# Design review: a minibinder for the thioesterase THEM4

## The starting design and how it sat

The target was acyl-coenzyme A thioesterase THEM4 from a Chloroflexota bacterium, possibly a single domain of the protein.

Target sequence: MAGVALKSYPNCFGCGSDNPIGLKLSYRIEGENVVTDFVPQEEHQGWPGITHGGIITSLLYEVMENYPYQNGIVAMMRGMETRFRRPINTGQKITAKSWLVKESGRILKIGGSLTDDDDVLLAQGEADLLVLREDQIERLGIS

Starting design, an 81-residue minibinder: SEVEDLGGGRARVTVVIDVDVEDGEITPFQNIDVMEEVRERAADEVRSEIKSLELLVEREKLSNARVRVRVTLLVRKLGPR

This is the structural model for those sequences.
């Protein structure tokens, strides 16, 4: 019998509460989606008042990477694509969501989106995550 | 299902679901379906909408055709459902 425990990592860039440069994301489940909210601050800007594309990409990465994790599945990101649709102002609340697109063997294809409060698409992504076998999880010391 | 009230609006809920499988292995899709059912049962047990704070998933092969999934959730109660 093997178990998967979801651990809190205080210095995690995405969800770590103790990481001074972290995004401090808190995830929830809404229907079939893993969801988090984020309000970019001045330190997240690229052009003045506009959220840096790297921060946007990190949000999509985090919400898509967390989809299997929030379901007790350990998977590693194999690759991702990001599409930027609209500029995102600092101070603007955005909602990040992820969902399962397709399962093929040990590969999970996960979709992601960032929307504003009016459900306008701000950015989107898609990722391939490799589900790890129990021996791989043990060797990496994960969970 | 077992519920341990931890006070402060938190509880620990354990749900056990047995799943029909092939070759003694639960698929990722089946696991996701199990987790959806687990979250619903947990919310019913604590009579509240919930936010999952911690999750432990344990899988036990009962046979080549059946796997037991034991899920322990640490939850925060969000309000009546």
């Amino acid at each position: 019998m093997a178990g998967v425990a979801l651990k809190s990592y205080p210095n995690c860039f995405g969800c770590g509460s103790d990481n001074p440069i972290g995004l401090k994301l808190s995830y929830r489940i809404e229907g079939e989606n893993v969801v988090t909210d984020f309000v970019p601050q001045e330190e997240h800007q690229g052009w003045p008042g506009i959220t840096h594309g790297g921060i946007i990409t990190s949000l999509l990465y985090e919400v898509m990477e967390n989809y299997p994790y929030q379901n007790g599945i350990v998977a590693m990101m194999r690759g991702m694509e990001t599409r930027f649709r609209r500029p995102i102002n600092t101070g603007q609340k955005i909602t990040a969501k992820s969902w399962l697109v397709k399962e093929s063997g040990r590969i999970l294809k996960i979709g992601g989106s960032l929307t504003d409060d009016d459900d306008v698409l701000l950015a989107q992504g898609e990722a391939d995550l490799l589900v790890l076998r129990e021996d791989q999880i043990e060797r990496l010391g994960i969970s | 299902s077992e519920v341990e009230d931890l006070g402060g609006g938190r509880a620990r809920v354990t749900v056990v679901i047995d799943v029909d499988v092939e070759d003694g292995e639960i698929t990722p899709f089946q696991n996701i379906d199990v987790m959806e059912e687990v979250r619903e049962r947990a919310a019913d047990e604590v009579r509240s909408e919930i936010k999952s704070l911690e999750l432990l998933v344990e899988r036990e092969k009962l046979s080549n055709a059946r796997v037991r999934v034991r899920v322990t959730l640490l939850v925060r109660k969000l309000g009546p459902r």

All structures and effects on binding here were computed from predicted models of the interface, not measured.

The binder's third strand ran along the target's N-terminal segment, where binder Leu55, Val57 and Arg59 made backbone hydrogen bonds with target Leu6, Val4 and Ala2, respectively. Binder Lys51 added a hydrogen bond to target Ser26. The binder's first helix lay alongside, with Asn31, Ile32, Met35 and Arg39 gathered around target Asn71, and Pro28 and Phe29 meeting target Glu103. The starting design served as the first running best.

## The helix and the paired strand

The first mutant changed binder phenylalanine 29 to tyrosine and glutamate 58 to aspartate. Its predicted interaction lost strength against the running best. Phe29 had made a backbone hydrogen bond to target Glu103, and Glu58 had rested on target Gly3. The mutant could not be placed reliably, so neither the added hydroxyl nor the shorter acid could be blamed.

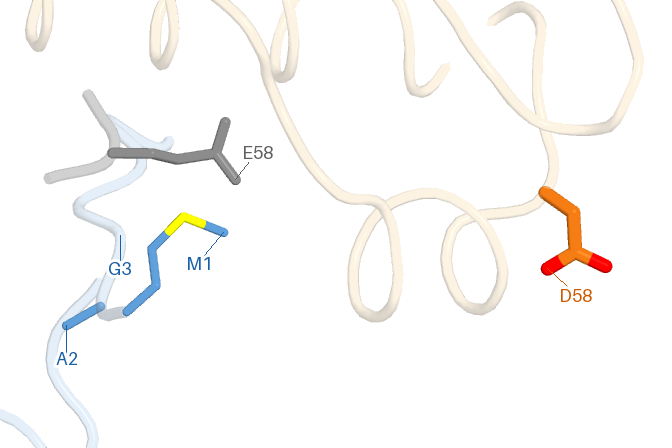
Glutamate 58 to aspartate, overlaid on the earlier pose near target Met1, Ala2 and Gly3, with the old side chain gray, the new one orange and target residues blue. These views use one predicted model apiece and draw its polar contacts as dashes; some don't hold up in repeat predictions, and the text doesn't count them.

With binder asparagine 31 to valine and leucine 55 to serine, predicted affinity decreased. Asn31 had hydrogen-bonded to the backbone of target Asn71 and touched Ile73, while Leu55 had leaned against target Leu6. The new pose was uncertain, but valine has no side-chain hydrogen bond to offer and serine has little hydrophobic surface, so either could have mattered.

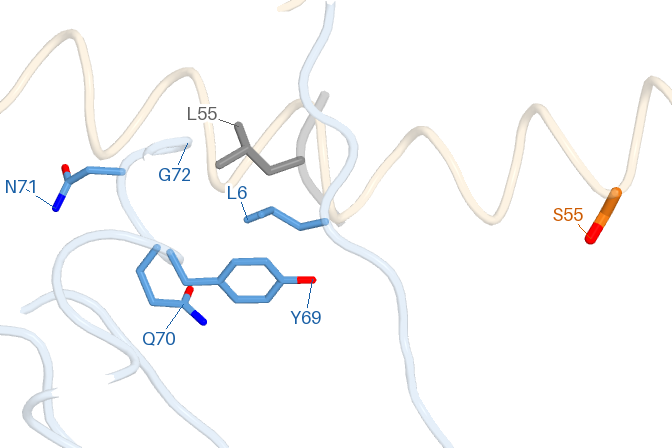
Leucine 55 to serine, overlaid on the earlier pose near target Leu6 and Asn71.

Binder arginine 39 to tyrosine and arginine 59 to lysine were examined next, and modelled binding was diminished. Arg39 had lain against target Ile29 and hydrogen-bonded to Asn71, and Arg59 had bonded to the backbone of target Gly72. No dependable pose emerged, though losing two long-reaching guanidinium donors was a plausible cause.

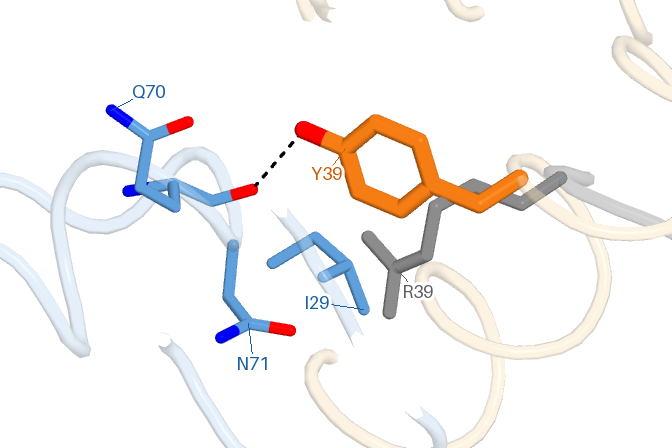
Arginine 39 to tyrosine beside target Ile29, Gln70 and Asn71.

When binder isoleucine 32 to leucine and glutamate 58 to glutamine were applied, contact with the target was expected to persist about unchanged. Ile32 had nestled against target Tyr67 and Asn71, and Glu58 against Gly3. Both substitutions preserved size, but an uncertain pose made this weak evidence of tolerance. The starting design remained the running best.

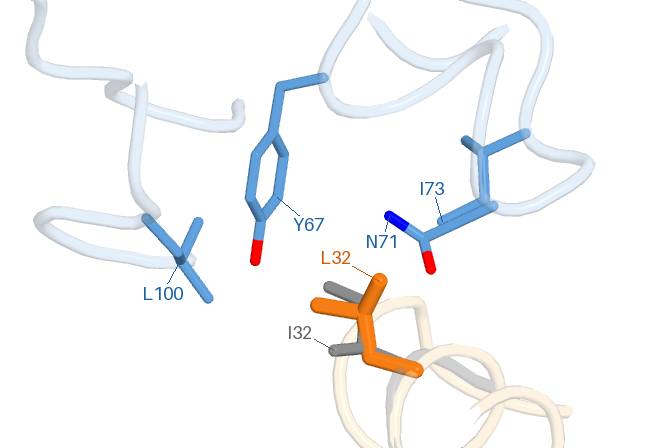
Isoleucine 32 to leucine among target Tyr67, Asn71 and Ile73.

## Around target Gln70 and the flanking contacts

The predicted effect of binder serine 52 to glutamine and alanine 65 to arginine was strongly favorable. Ser52, on the third strand, had made no lasting contact, whereas Gln52 hydrogen-bonded to both the backbone and side chain of target Gln70. Binder Leu55 also gained contact with target Asn71. Loop position 65 stayed clear of the target, so glutamine's reach was the likelier explanation, although it was not tested alone. Both substitutions entered the running best.

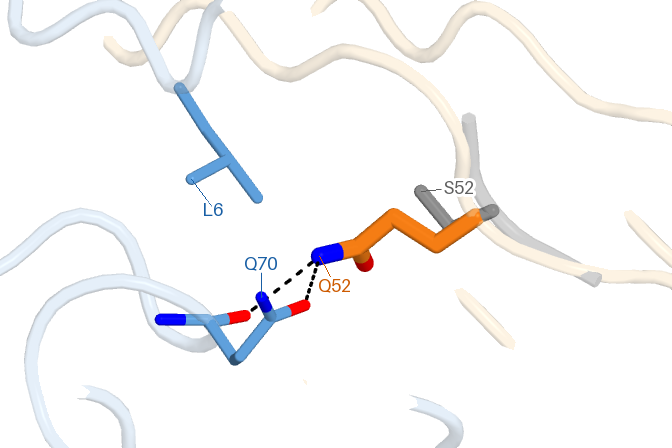
Serine 52 to glutamine beside target Leu6 and Gln70.

What binder lysine 51 to glutamate and glutamine 52 to asparagine did was sharply reduce predicted binding. Lys51's hydrogen bond to target Ser26 disappeared, and Glu51 found no stable partner. Asn52 lost both bonds to target Gln70 and only grazed Tyr27. An amide one carbon shorter apparently could not span the gap, though the charge reversal at 51 may have shared the cost.

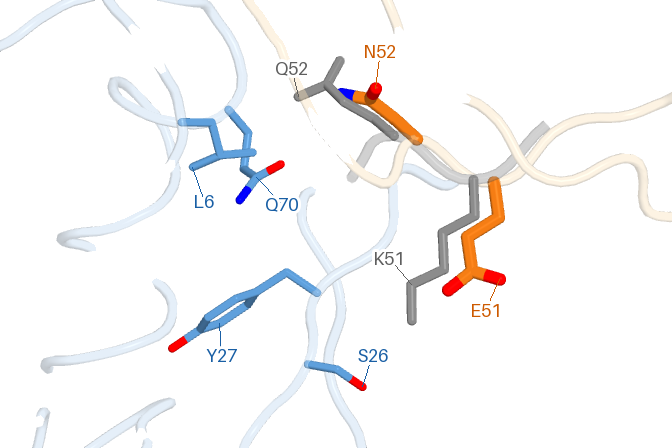
Lysine 51 to glutamate and glutamine 52 to asparagine near target Ser26, Tyr27 and Gln70.

The mutant carrying binder glutamate 25 to proline and isoleucine 32 to leucine lost much of the running best's predicted strength. Glu25, in a loop, had only brushed target Arg106, while Ile32 had sat against target Asn71 and Ile73. The mutant had no trustworthy pose. Leu32 had appeared in a neutral mutant earlier, which tentatively pointed to proline constraining the loop before the helix.

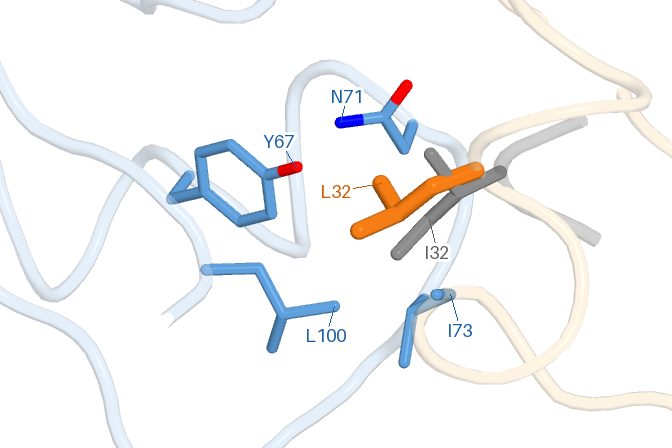
Isoleucine 32 to leucine, overlaid on the earlier pose near target Tyr67, Asn71 and Ile73.

After binder phenylalanine 29 to methionine and glutamate 58 to methionine, computed affinity was roughly maintained. Met29 kept the backbone bond to target Glu103 and added contact with Leu100. Met58 lay more fully against target Ala2 and Gly3 than glutamate had, but binder Leu56 lost its contact with Gly3. The extra nonpolar contact brought no clear gain, and neither substitution was kept.

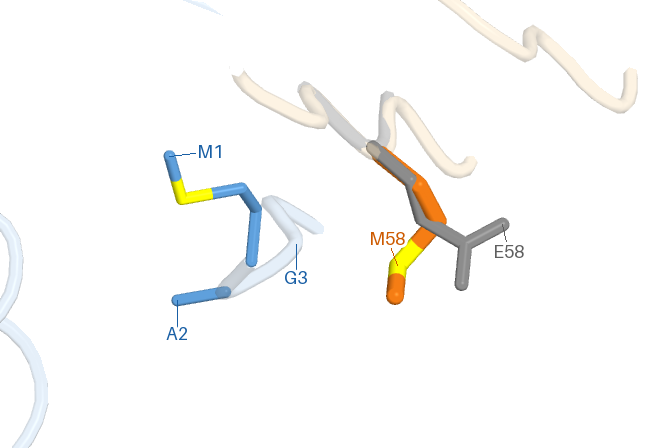
Glutamate 58 to methionine beside target Met1, Ala2 and Gly3.

Binder glutamine 52 to valine was then examined with leucine 55 to glutamine, and predicted binding was greatly diminished. The pose was unresolved, leaving only a chemical inference. Valine could not reproduce Gln52's hydrogen bonds to target Gln70, and Gln55 put a polar amide where leucine had fitted against target Leu6 and Asn71.

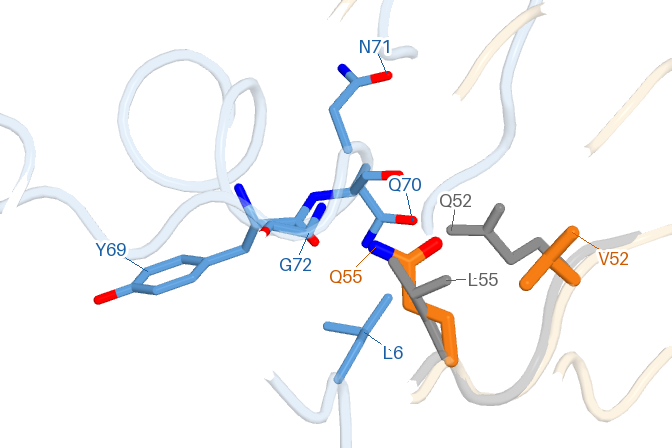
Leucine 55 to glutamine and glutamine 52 to valine, overlaid on the earlier pose near target Leu6, Gln70 and Asn71.

With binder leucine 55 to valine and arginine 59 to asparagine, contact with the target was expected to weaken. Val55 retained the backbone pairing and side-chain contact with target Leu6, but touched Gly72 in place of Asn71. Asn59 lost arginine's hydrogen bond to the Gly72 backbone and merely skimmed target Met1 and Ala2. Shorter reach at either position could have explained the decline.

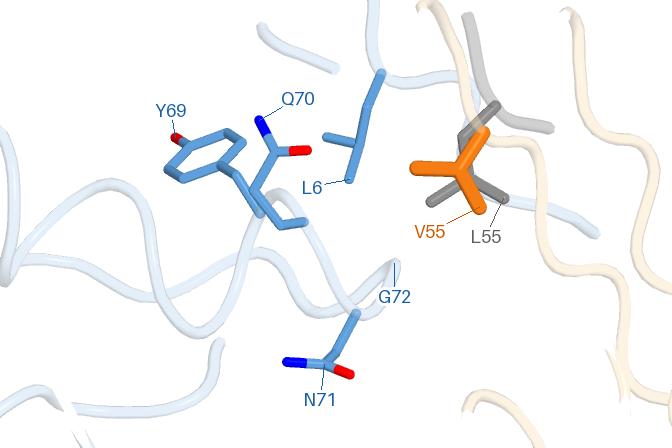
Leucine 55 to valine beside target Leu6, Asn71 and Gly72.

## The helix face and the edges of the site

The modelled effect of binder asparagine 31 to arginine and glutamate 36 to histidine was favorable. Arg31 bonded to the backbone of target Gly72 instead of Asn71 and still lay against Ile73. His36 rested on target Glu32, where glutamate had brought like charges together. Binder Arg59 exchanged its Gly72 bond for a salt bridge with target Glu134, while binder Leu56 lost contact with Gly3. Relieved repulsion and the rearranged arginines may both have helped, and this mutant became the running best.

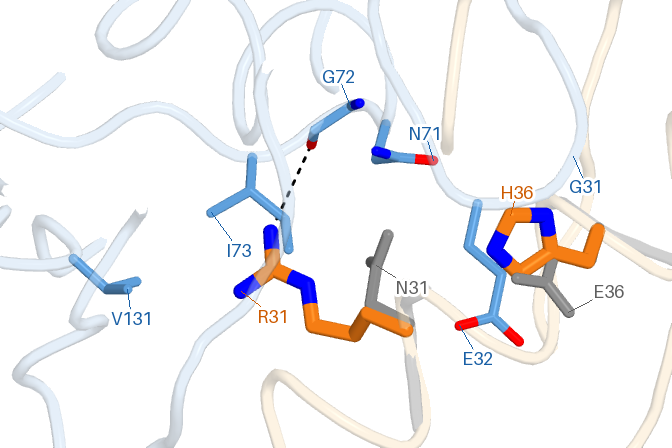
Asparagine 31 to arginine and glutamate 36 to histidine near target Glu32, Gly72 and Ile73.

Changing binder phenylalanine 29 to tyrosine and leucine 56 to alanine reduced predicted binding. Tyr29 kept phenylalanine's contact with target Leu100 and the backbone bond to Glu103, and Ala56 still touched target Ala5. The contacts did not explain the loss, although both mutants containing Tyr29 had now fared worse.

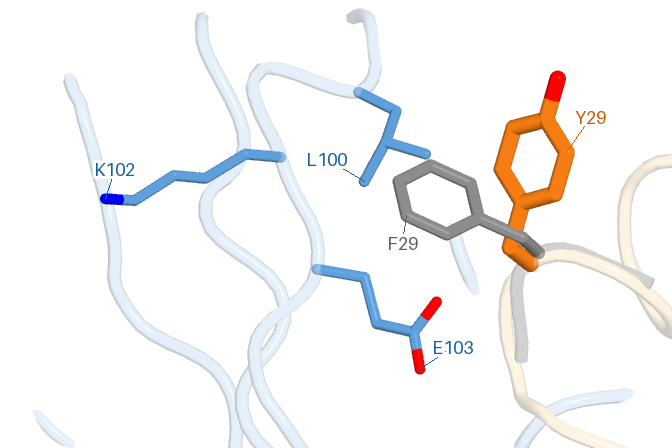
Phenylalanine 29 to tyrosine beside target Leu100, Lys102 and Glu103.

The interaction predicted for binder leucine 6 to valine and phenylalanine 29 to leucine gained strength over the running best. Position 6, on the first strand, had no lasting target contact in either form. Leu29 kept the backbone bond to target Glu103 and settled against that residue instead of Leu100, while binder Ile32 gained contact with target Leu108. The smaller side chain may have let the helix seat better, though an indirect effect of Val6 was possible. Both were carried forward.

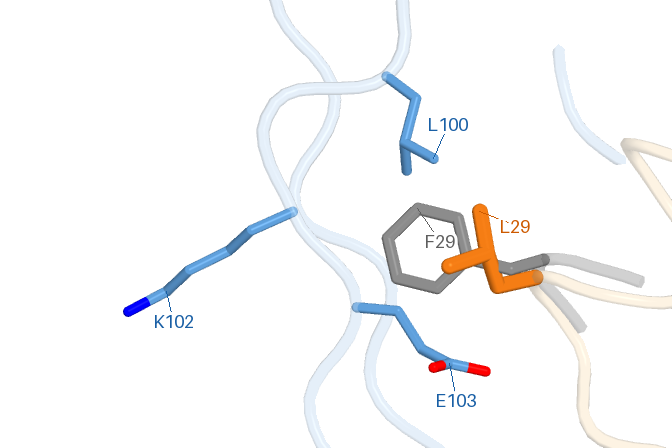
Phenylalanine 29 to leucine beside target Leu100, Lys102 and Glu103.

Following binder arginine 39 to histidine and glutamate 60 to threonine, predicted affinity decreased steeply. His39 still touched target Ile29 but lost arginine's hydrogen bonds to Asn71 and the Gln70 backbone. Thr60 kept only a trace of glutamate's contact with target Met1. The lost bonds seemed the larger cost, consistent with the earlier decline of the Tyr39 mutant.

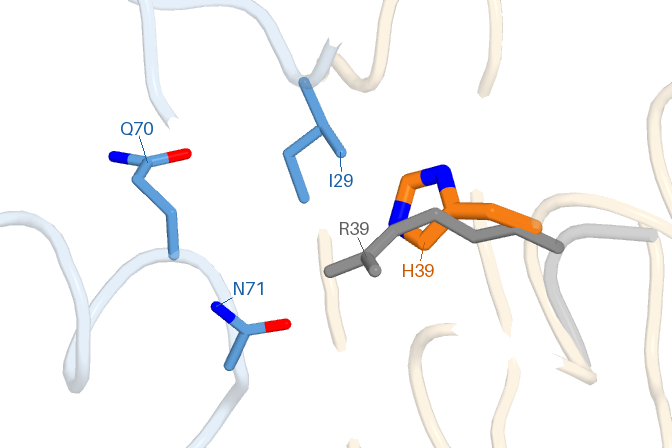
Arginine 39 to histidine beside target Ile29, Gln70 and Asn71.

Binder valine 38 to alanine and glutamate 49 to aspartate left modelled binding essentially unaffected. Neither the helix position nor the strand position engaged the target consistently before or after, which probably explained why shortening them mattered little. They were not adopted.

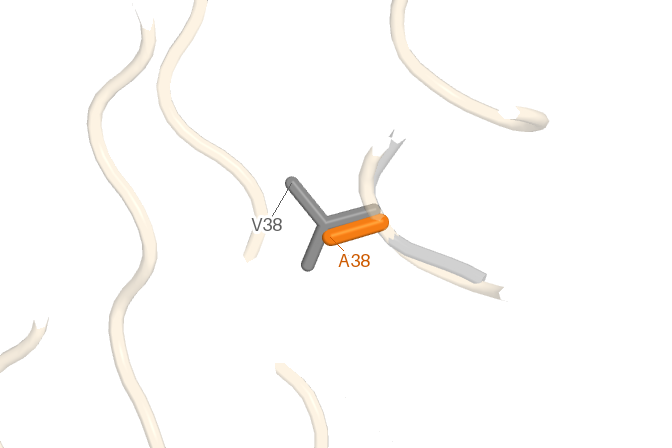
Valine 38 to alanine, with no target residue close enough to be drawn.

When binder glutamate 58 to glutamine and asparagine 64 to aspartate were applied, contact with the target was expected to stay about the same. Gln58 rested on target Met1 as glutamate had, suggesting that the charge there was dispensable. Loop position 64 remained out of contact, and the running best stood.

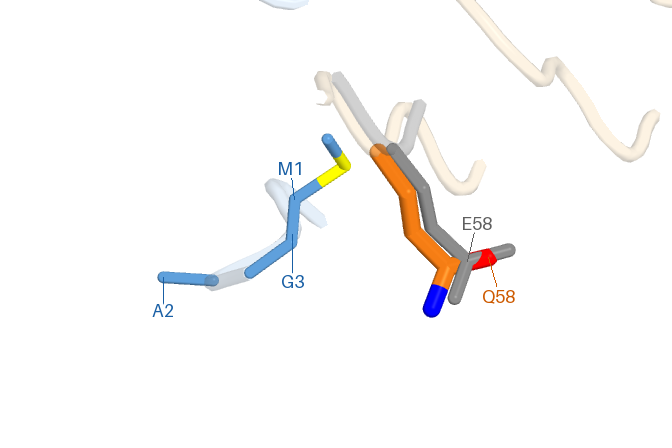
Glutamate 58 to glutamine beside target Met1, Ala2 and Gly3.

## What this target wants from a binder

The best design overall carried Val6, Leu29, Arg31, His36, Gln52 and Arg65. Its predicted binding was far better than that of the starting design, and its interface was modelled with confidence.

Final design: SEVEDVGGGRARVTVVIDVDVEDGEITPLQRIDVMHEVRERAADEVRSEIKQLELLVEREKLSNRRVRVRVTLLVRKLGPR

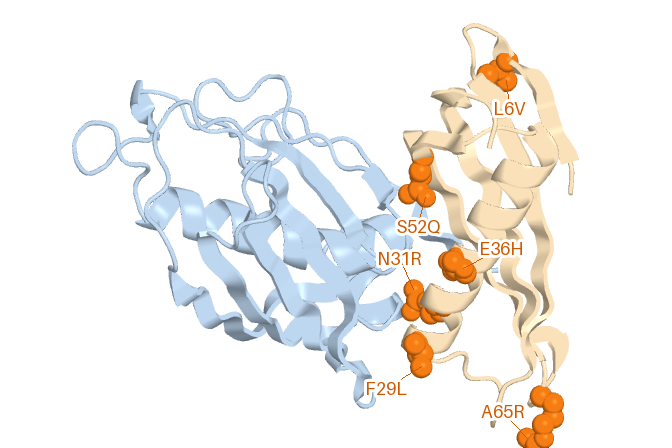
The whole final complex, with the target pale blue, the binder pale orange and side chains that differ from the start as orange spheres.

Substitutions came in pairs, so preferences at single positions remained inferences. The predictions favored a binder strand paired through positions 55, 57 and 59 with target Leu6, Val4 and Ala2, with leucine at 55 supplying hydrophobic contact. They also favored long hydrogen-bond donors around target Gln70 to Gly72: glutamine at binder position 52 and arginines at 39 and 31. Binder Arg59 reaching target Glu134 and binder Lys51 reaching target Ser26 completed the polar contacts.

On the helix, the models favored compact nonpolar side chains, with binder Pro28, Leu29 and Ile32 covering the patch formed by target Tyr67, Ile73, Glu103, Leu108 and Val131. Histidine was preferred to an acid at binder position 36, near target Glu32. Binder position 58 accepted glutamine or methionine with little predicted change.

The predictions argued against shortening the side chain at binder position 52 or 59, replacing Arg39 with a ring, and putting a smaller or polar residue at 55. More tentatively, they disfavored glutamate at 51, tyrosine at 29 and proline at 25.